Mutating a minibinder against a putative Microbacteriaceae kinase

The target, a putative kinase from Microbacteriaceae: MTTVVLLCGVAGAGKTTYARALEADGYVRVSYDEEMWMLGYDSIHVTPEALGEADRRVRNRLRAAIASGTPVVLDASLSTRAVRDELRAFVRDAGGEPVLVVVDAPLEALVDRVGRRRGSTGPNALHLDESALRRYHAAFEFPADDEPHTRVETG

The starting 65-residue minibinder: MKEEKPWLLWRINGYINVVDIEEKRIYAVENGKLVPLFIDYYESAFNGEYEEATKEEVEEVLREQ

Modelled complex:
């Protein structure tokens, strides 16, 4: 049974740092932001084609890791219960064991971190203003007690 | 009476994503079917051009693909 760590959390929470630590431990790291970057897109130039292709690439990489028995971490946001439920079903259907890890931080820490990264470049660049971040955080469906998960608090 | 438009259509150069506003789900359209994406709906809405749509308008898009 191949372990599939599914990361969940708002921008700036520390998901990529967590995922890279697992990668250093031998996990395959799969990242929506990096698949988008490899296709020539970033968060401000997203298109329907880019999202569809990035999602297909992510699914294929997850399937390949599960089939080879290699533990994998998905570096994503997974802001809704519906998406998490469907992703868990996808992982189980492929023969993996999904493990949901919520990476979280106080809202004001997120605002500060995102503000420092504004205007940067690369696959992890973030161009989200403070008001948009606050709206995103308010709309984020964090896992409730009835949804199995591990919580990791950063900063 | 105002027609309900619980969906978003986001199309550029013949590629289409569809958003279920109530469920906060984003889909690609492939072979006349909705294929759910694991990417966050809300992040996509920040950067996309889209139009509100009725259920009938979404069904028409699916028939055309």
């Amino acid at each position: 049974m191949t372990t599939v760590v599914l990361l969940c959390g708002v921008a700036g929470a520390g998901k990529t740092t967590y995922a890279r630590a697992l990668e250093a431990d031998g996990y395959v790291r799969v990242s929506y932001d990096e698949e988008m970057w490899m296709l020539g897109y970033d968060s401000i130039h997203v298109t329907p084609e880019a999202l569809g292709e990035a999602d297909r690439r992510v699914r294929n990489r997850l399937r390949a890791a599960i089939a080879s028995g290699t533990p994998v971490v998905l570096d994503a946001s997974l802001s809704t219960r519906a998406v998490r439920d469907e992703l868990r079903a996808f992982v189980r259907d492929a023969g993996g064991e999904p493990v949901l890890v919520v990476v979280d931080a106080p809202l004001e820490a997120l605002v500060d971190r995102v503000g420092r990264r504004r205007g940067s470049t690369g696959p992890n660049a973030l161009h989200l203003d403070e008001s948009a971040l606050r709206r995103y955080h308010a709309a984020f469906e964090f896992p409730a007690d009835d949804e199995p998960h591990t919580r990791v608090e950063t900063g | 009476m105002k027609e309900e438009k619980p969906w978003l259509l986001w199309r550029i150069n013949g590629y289409i994503n569809v958003v279920d506003i109530e469920e906060k789900r984003i889909y690609a359209v492939e072979n006349g079917k909705l294929v759910p994406l694991f990417i966050d709906y809300y992040e996509s809405a920040f950067n996309g051009e889209y139009e509100e749509a009725t259920k009938e308008e979404v069904e028409e898009v699916l028939r055309e693909q």

The site on the target includes a nonpolar patch around V46, P48 and L51, a largely hydrophobic surface formed by Y32, V83, L87 and F90, a polar loop from S77 to T80, and a helix carrying R135 and Y136. The binder meets these with its strands, a loop at positions 37 to 40 and the helix that follows. All structures here are modelled, and all effects on binding are predicted from them, not measured. Each variant is made from the template, meaning the best design so far.

The first variant combines R11N and I12K in the first strand with F46E in the helix. R11 grazes target P48, I12 rests on it, and F46 lies against target L128 and A132. The variant ranks far higher and becomes the template. N11 and K12 make no lasting contact, while E46 forms a salt bridge with target R135. That charge pair is a plausible source of the gain, although the three mutations cannot be separated.

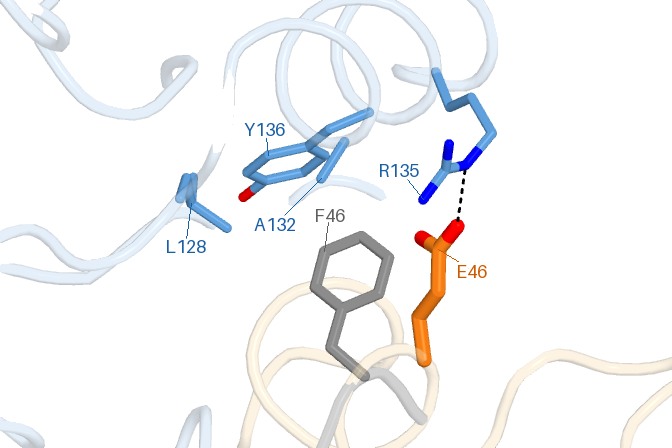
F46E with target L128, A132, R135 and Y136; close-ups show the old side chain in gray, the new one in orange and target residues in blue. Only one of the repeated predictions is pictured each time, with dashes for its possible hydrogen bonds; a bond that most other predictions lack is treated as absent in the text.

Next come R25Y, E43R and E46D. R25, in the third strand, pairs with target E86, helix residue E43 hydrogen-bonds to target S77 and Y136, and E46 pairs with target R135. Predicted binding is much worse, and no reliable pose emerges. Removing one charge, reversing another and shortening the reach of a third may disrupt several polar contacts together.

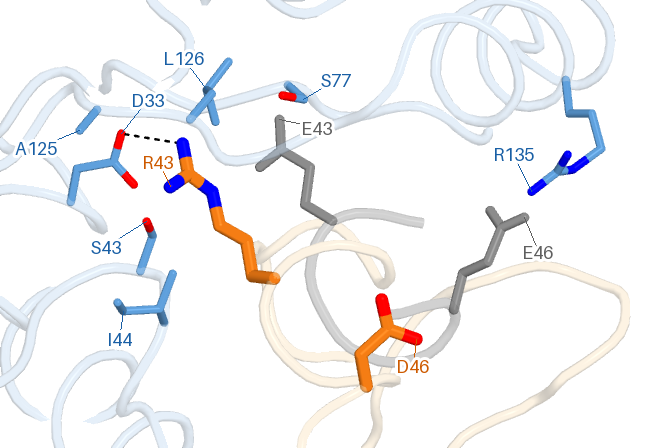
E43R and E46D with target D33, S77, R135 and nearby residues.

Y42Q replaces a helix tyrosine that lies against target Y136 and A139. This ranks higher and is carried forward. Q42 touches target S79 and Y136 and hydrogen-bonds to the latter's backbone. Binder D40 and E43 lose their bonds to that tyrosine while binder N47 gains one, so the benefit may come from a rearranged polar network.

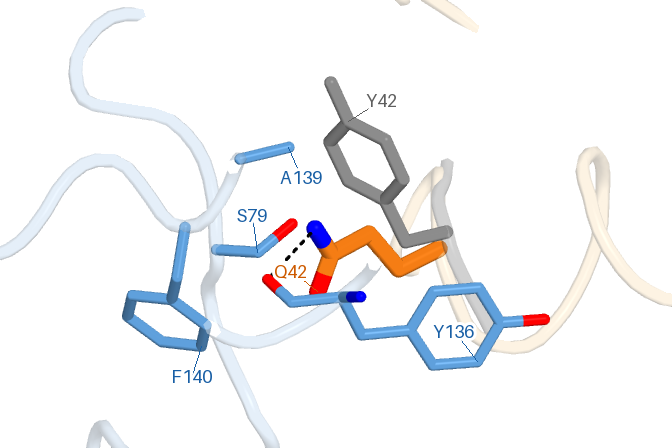
Y42Q with target S79, Y136, A139 and F140.

G48F puts a ring on a loop glycine that only brushes target V46. The result ranks far lower. F48 does reach target V46, T47, P48 and L51, but binder N17 loses its hydrogen bond to the target P48 backbone. The ring may crowd its neighbours, or the loop may need glycine's flexibility.

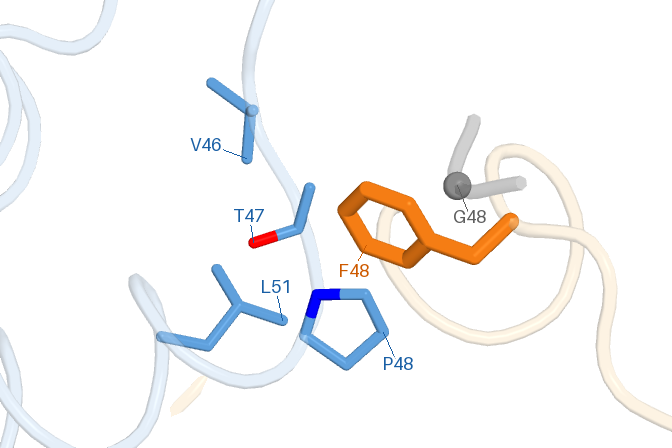
G48F with target V46, T47, P48 and L51.

E3G alters a loop residue near the binder's N terminus that has no stable contact with the target. The variant is predicted to bind worse. G3 makes no contact either, and although interactions shift around binder W10, K12 and N13, they do not clearly explain the loss.

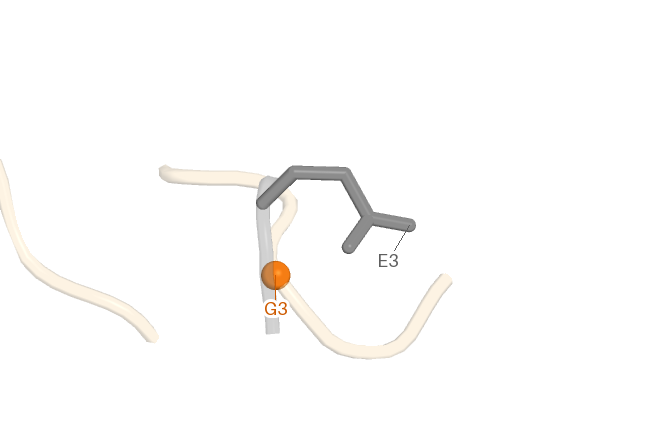
E3G, with the old binder laid onto the new pose and no target residue close enough to draw.

N31D, Y41P and E43V are tried together. Loop residue N31 has no steady partner, Y41 skims target S79, and E43 hydrogen-bonds to target S77 while sitting near the like-charged target D33. This set ranks lower. D31 and P41 stay out of contact, and V43 leans on target Y136. Valine's side chain cannot hydrogen-bond, which may cost more than relieving the repulsion returns.

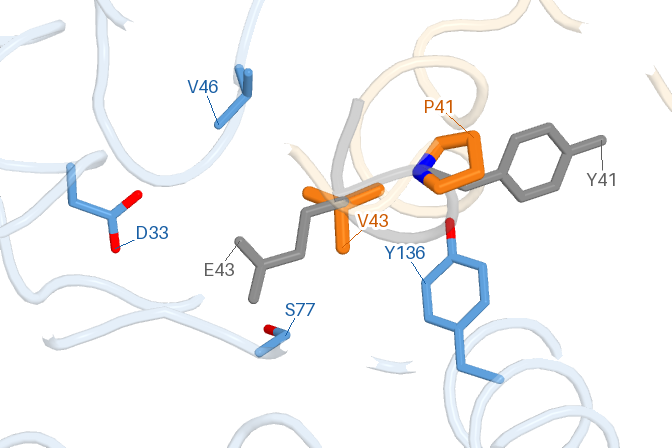
E43V and Y41P with target D33, V46, S77 and Y136.

Another variant carries L37F, E46R and E49D. Loop residue L37 fits against target L51, G52 and D55, E46 now rests on target Y136, and binder E49 lightly touches target V46 and P48. It ranks far below the template, with no dependable pose. Phenylalanine could be too bulky against the target helix, and arginine could be repelled by target R135.

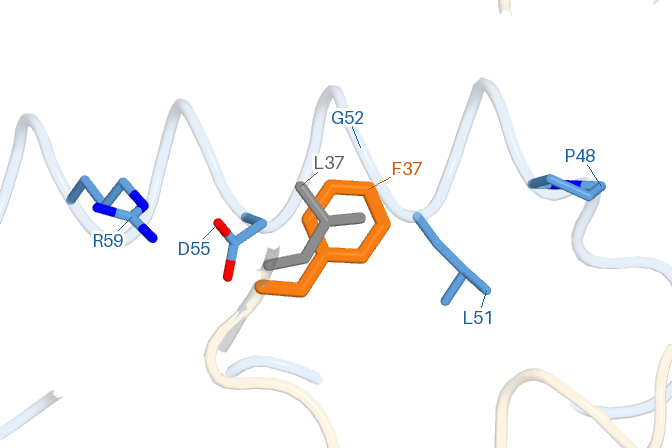
L37F with target P48, L51, G52, D55 and R59.

K2P, N17V and Y41P follow. K2 has no steady contact, N17 in the second strand touches target L51 and bonds to the target P48 backbone, and Y41 skims target S79. Predicted binding is better, and this becomes the template. The pose shifts, with V17 against target P48 and L51, P41 against target T80 and V83, and P2 free. Valine plausibly suits both the strand and the nonpolar patch. Y41P also appears in a lower-ranking variant, so any benefit from it may depend on context.

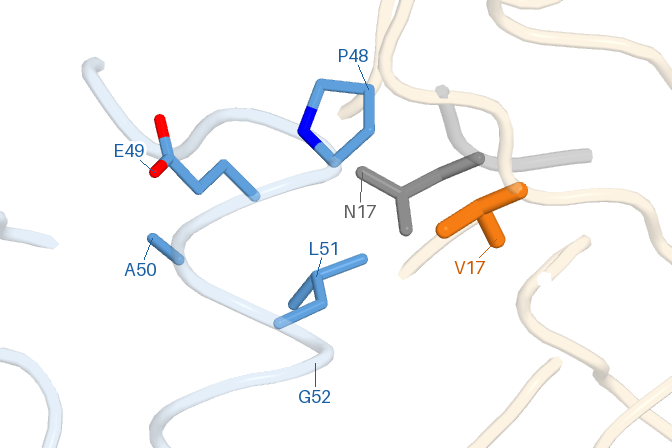
N17V with target P48, E49, A50, L51 and G52.

I16V, P41I and Q42Y change the second strand and the helix. I16 grazes target P48, P41 sits on target T80 and V83, and Q42 now hydrogen-bonds to target S79 and the A139 backbone. The ranking drops sharply, and the binder cannot be placed with confidence. Losing glutamine's bonds, or a proline well suited to starting a helix, could be responsible.

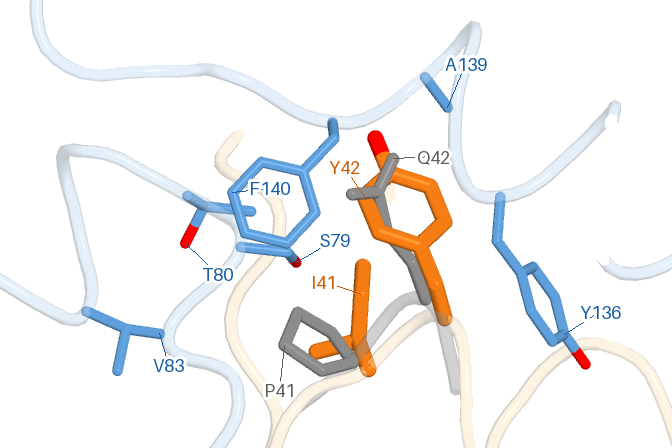
Q42Y and P41I with target S79, T80, V83, Y136, A139 and F140.

L37G removes the loop side chain that lies against target D55. On its own, this makes predicted binding much worse and leaves no reliable pose. Beyond the lost packing, glycine may loosen the loop that positions binder F38 and D40.

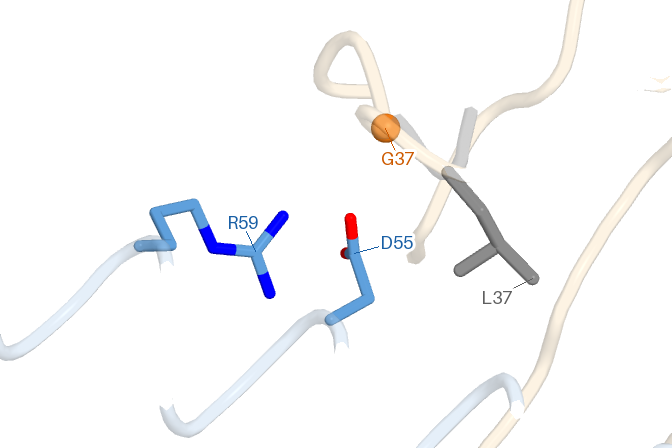
L37G with target D55 and R59.

W10I, L37R and F38Y come as a set. W10, in the first strand, covers target V46, T47, P48 and L51, and L37 meets target D55. F38 nestles among target Y32, R59, V83, E86, L87 and F90. The variant ranks far lower and has no convincing pose. Each mutation shrinks a hydrophobic contact residue or makes it more polar, so any could contribute.

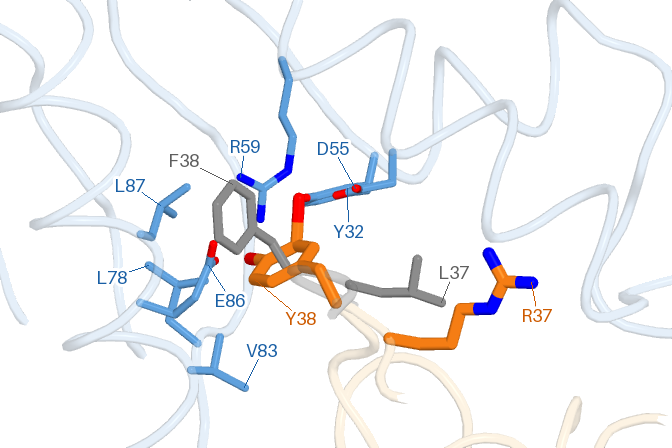
F38Y and L37R with target Y32, D55, R59, V83, L87 and nearby residues.

D40E lengthens a loop aspartate that hydrogen-bonds to the target's L78 and S79 backbone and its S79 and Y136 side chains. The design is predicted to bind much worse. E40 keeps only the bond to target S79. Since the charge is unchanged, the likely problem is geometry: an extra methylene moves the carboxylate out of register with its partners.

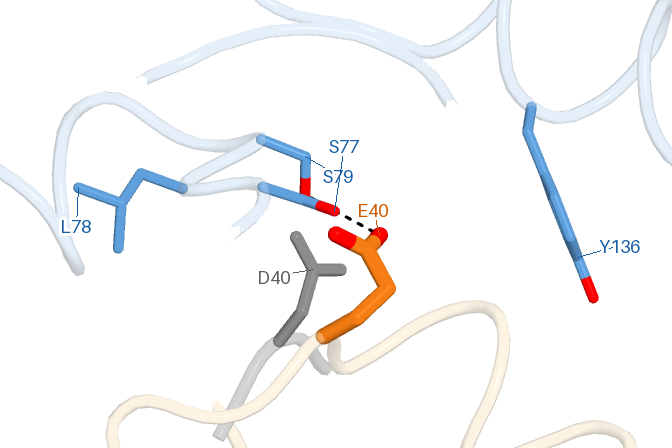
D40E with target S77, L78, S79 and Y136.

F38L swaps the ring seated among target Y32, V83, L87 and F90 for a smaller hydrophobic group. It ranks far lower. L38 makes backbone hydrogen bonds and still touches target R59, E86 and L87, but packing against target Y32, V83 and F90 is gone. Hydrophobicity alone seems insufficient without the ring's size and shape.

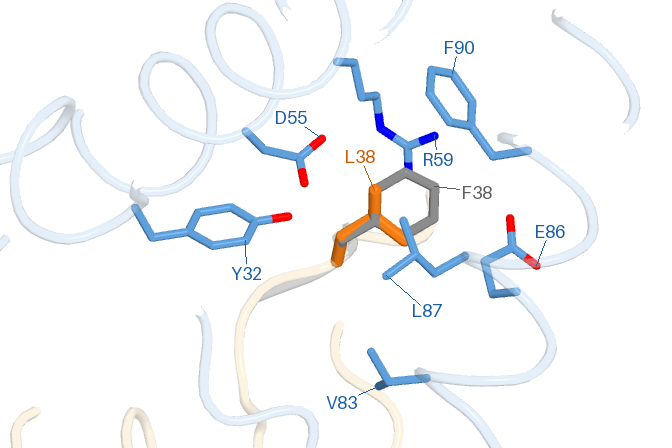
F38L with target Y32, D55, R59, V83, E86, L87 and F90.

In the variant with Y15I, R25Y and F38E, the replaced residues are a strand tyrosine bonded to target E49, the arginine paired with target E86, and that same ring. Predicted binding is far worse, with no trustworthy pose. A carboxylate among hydrophobic residues and beside target E86 is probably costly, though the other mutations also remove polar partners.

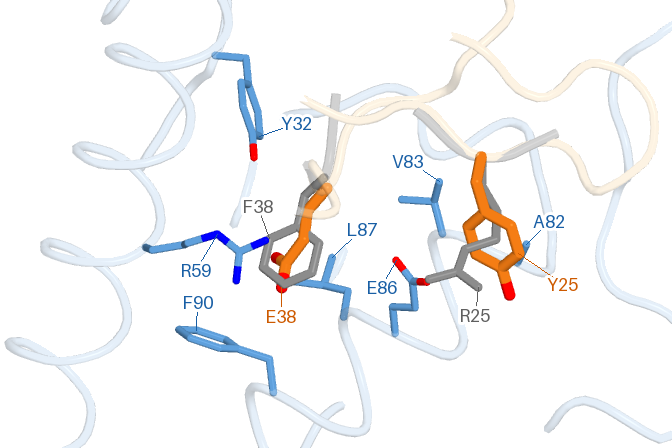
F38E and R25Y, laid onto the earlier design's pose, with target Y32, R59, A82, V83, E86, L87 and F90.

P36S, D40S and E43D flank the loop. P36 makes a backbone hydrogen bond to target R59, D40 grips the target's polar loop, and E43 bonds to target S77. The combination ranks far lower, despite new hydrogen bonds from S36 to target E86, S40 to target T80, and D43 to target S79 and Y136. These may be poor substitutes for the charged D40 network, and some packing elsewhere is lost too.

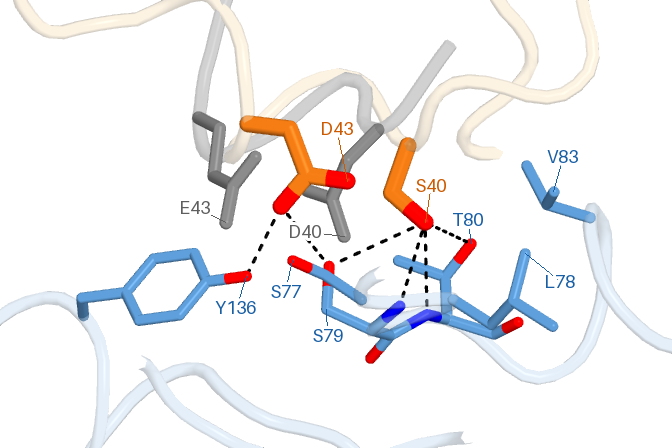
D40S and E43D with target S77, L78, S79, T80, V83 and Y136.

I16V and Q42Y return, now with E46F. I16 is marginal to the interface, Q42 bonds to target S79 and A139, and E46 pairs with target R135. This variant is predicted to bind much worse. V16 stays marginal, Y42 packs without hydrogen bonds, and F46 lies against target L128, A132 and Y136. Along with the earlier gains, this suggests that the region prefers polar partners to aromatic ones.

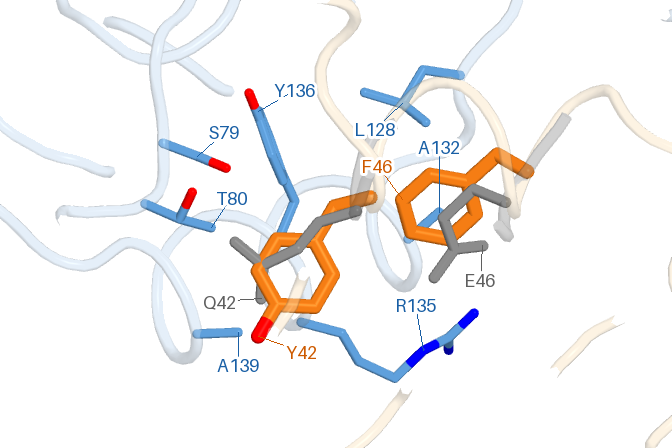
Q42Y and E46F with target S79, T80, L128, A132, R135, Y136 and A139.

K12L, F38Y and Q42E alter the lysine now resting on target P48, the loop ring and the hydrogen-bonding glutamine. Together they rank far lower. L12 touches target T47 and P48, but Y38 loses target E86 and F90, and E42 only packs against target Y136. Binder D40 also loses much of its network, perhaps because accommodating the new hydroxyl displaces the loop.

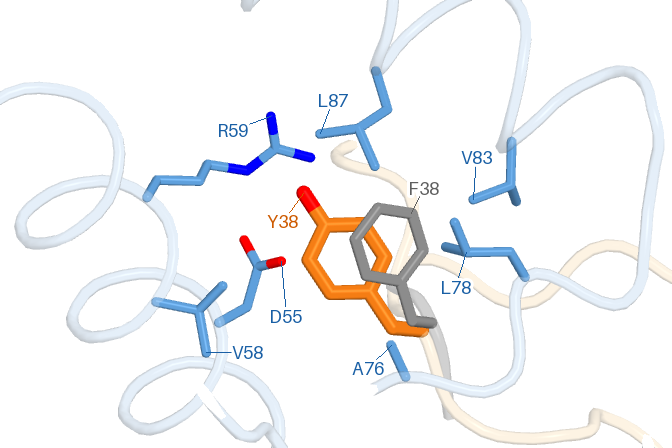
F38Y, with the old binder laid onto the new pose, among target D55, V58, R59, A76, L78, V83 and L87.

R25Q, F38I and I39V replace the partner of target E86, the loop ring, and an isoleucine lying on target Y32 and L51. Binding is predicted to be far worse, and no pose is well supported. Trimming adjacent hydrophobic residues while removing a salt bridge probably leaves too little to seat the loop.

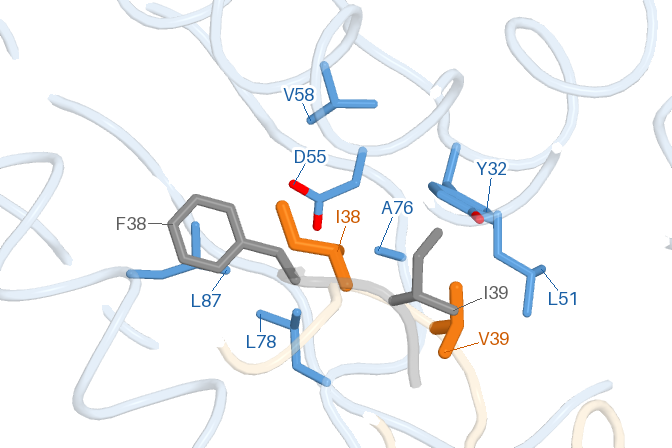
F38I and I39V with target Y32, L51, D55, V58, A76, L78 and L87.

The best design is the template carrying K2P, R11N, I12K, N17V, Y41P, Y42Q and F46E. It ranks far higher than the start, and its interface is predicted with confidence.

Its sequence: MPEEKPWLLWNKNGYIVVVDIEEKRIYAVENGKLVPLFIDPQESAENGEYEEATKEEVEEVLREQ

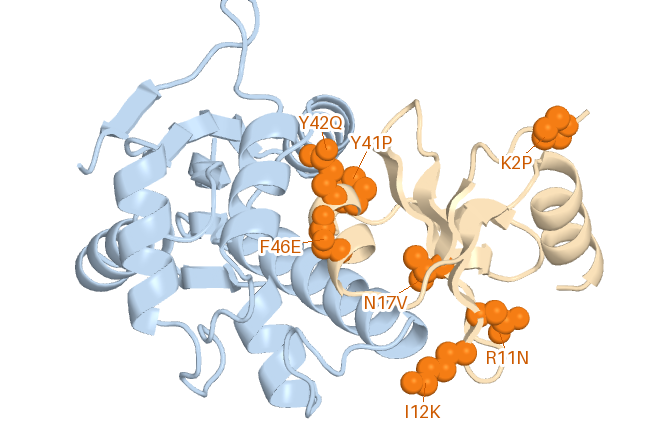
The final complex, with the target in pale blue, the binder in pale orange and side chains that differ from the start as orange spheres.

The predictions favor keeping the binder's central loop intact: leucine at 37, phenylalanine at 38 for the hydrophobic surface, and the short carboxylate of aspartate at 40 for the target's polar loop. Single mutations support each of these, as well as glutamine over tyrosine at 42.

With less direct evidence, they favor binder W10, V17 and I39 over the nonpolar patch, proline at 41, a hydrogen-bonding glutamate at 43, and charge pairs from R25 to target E86 and from E46 to target R135. They disfavor glycine at 3 or 37, smaller or more polar residues at 38, a longer acid at 40 and a bulky ring at 48. New contacts appear to be of little help when they come at the expense of the loop's fit or the polar pairings beside it.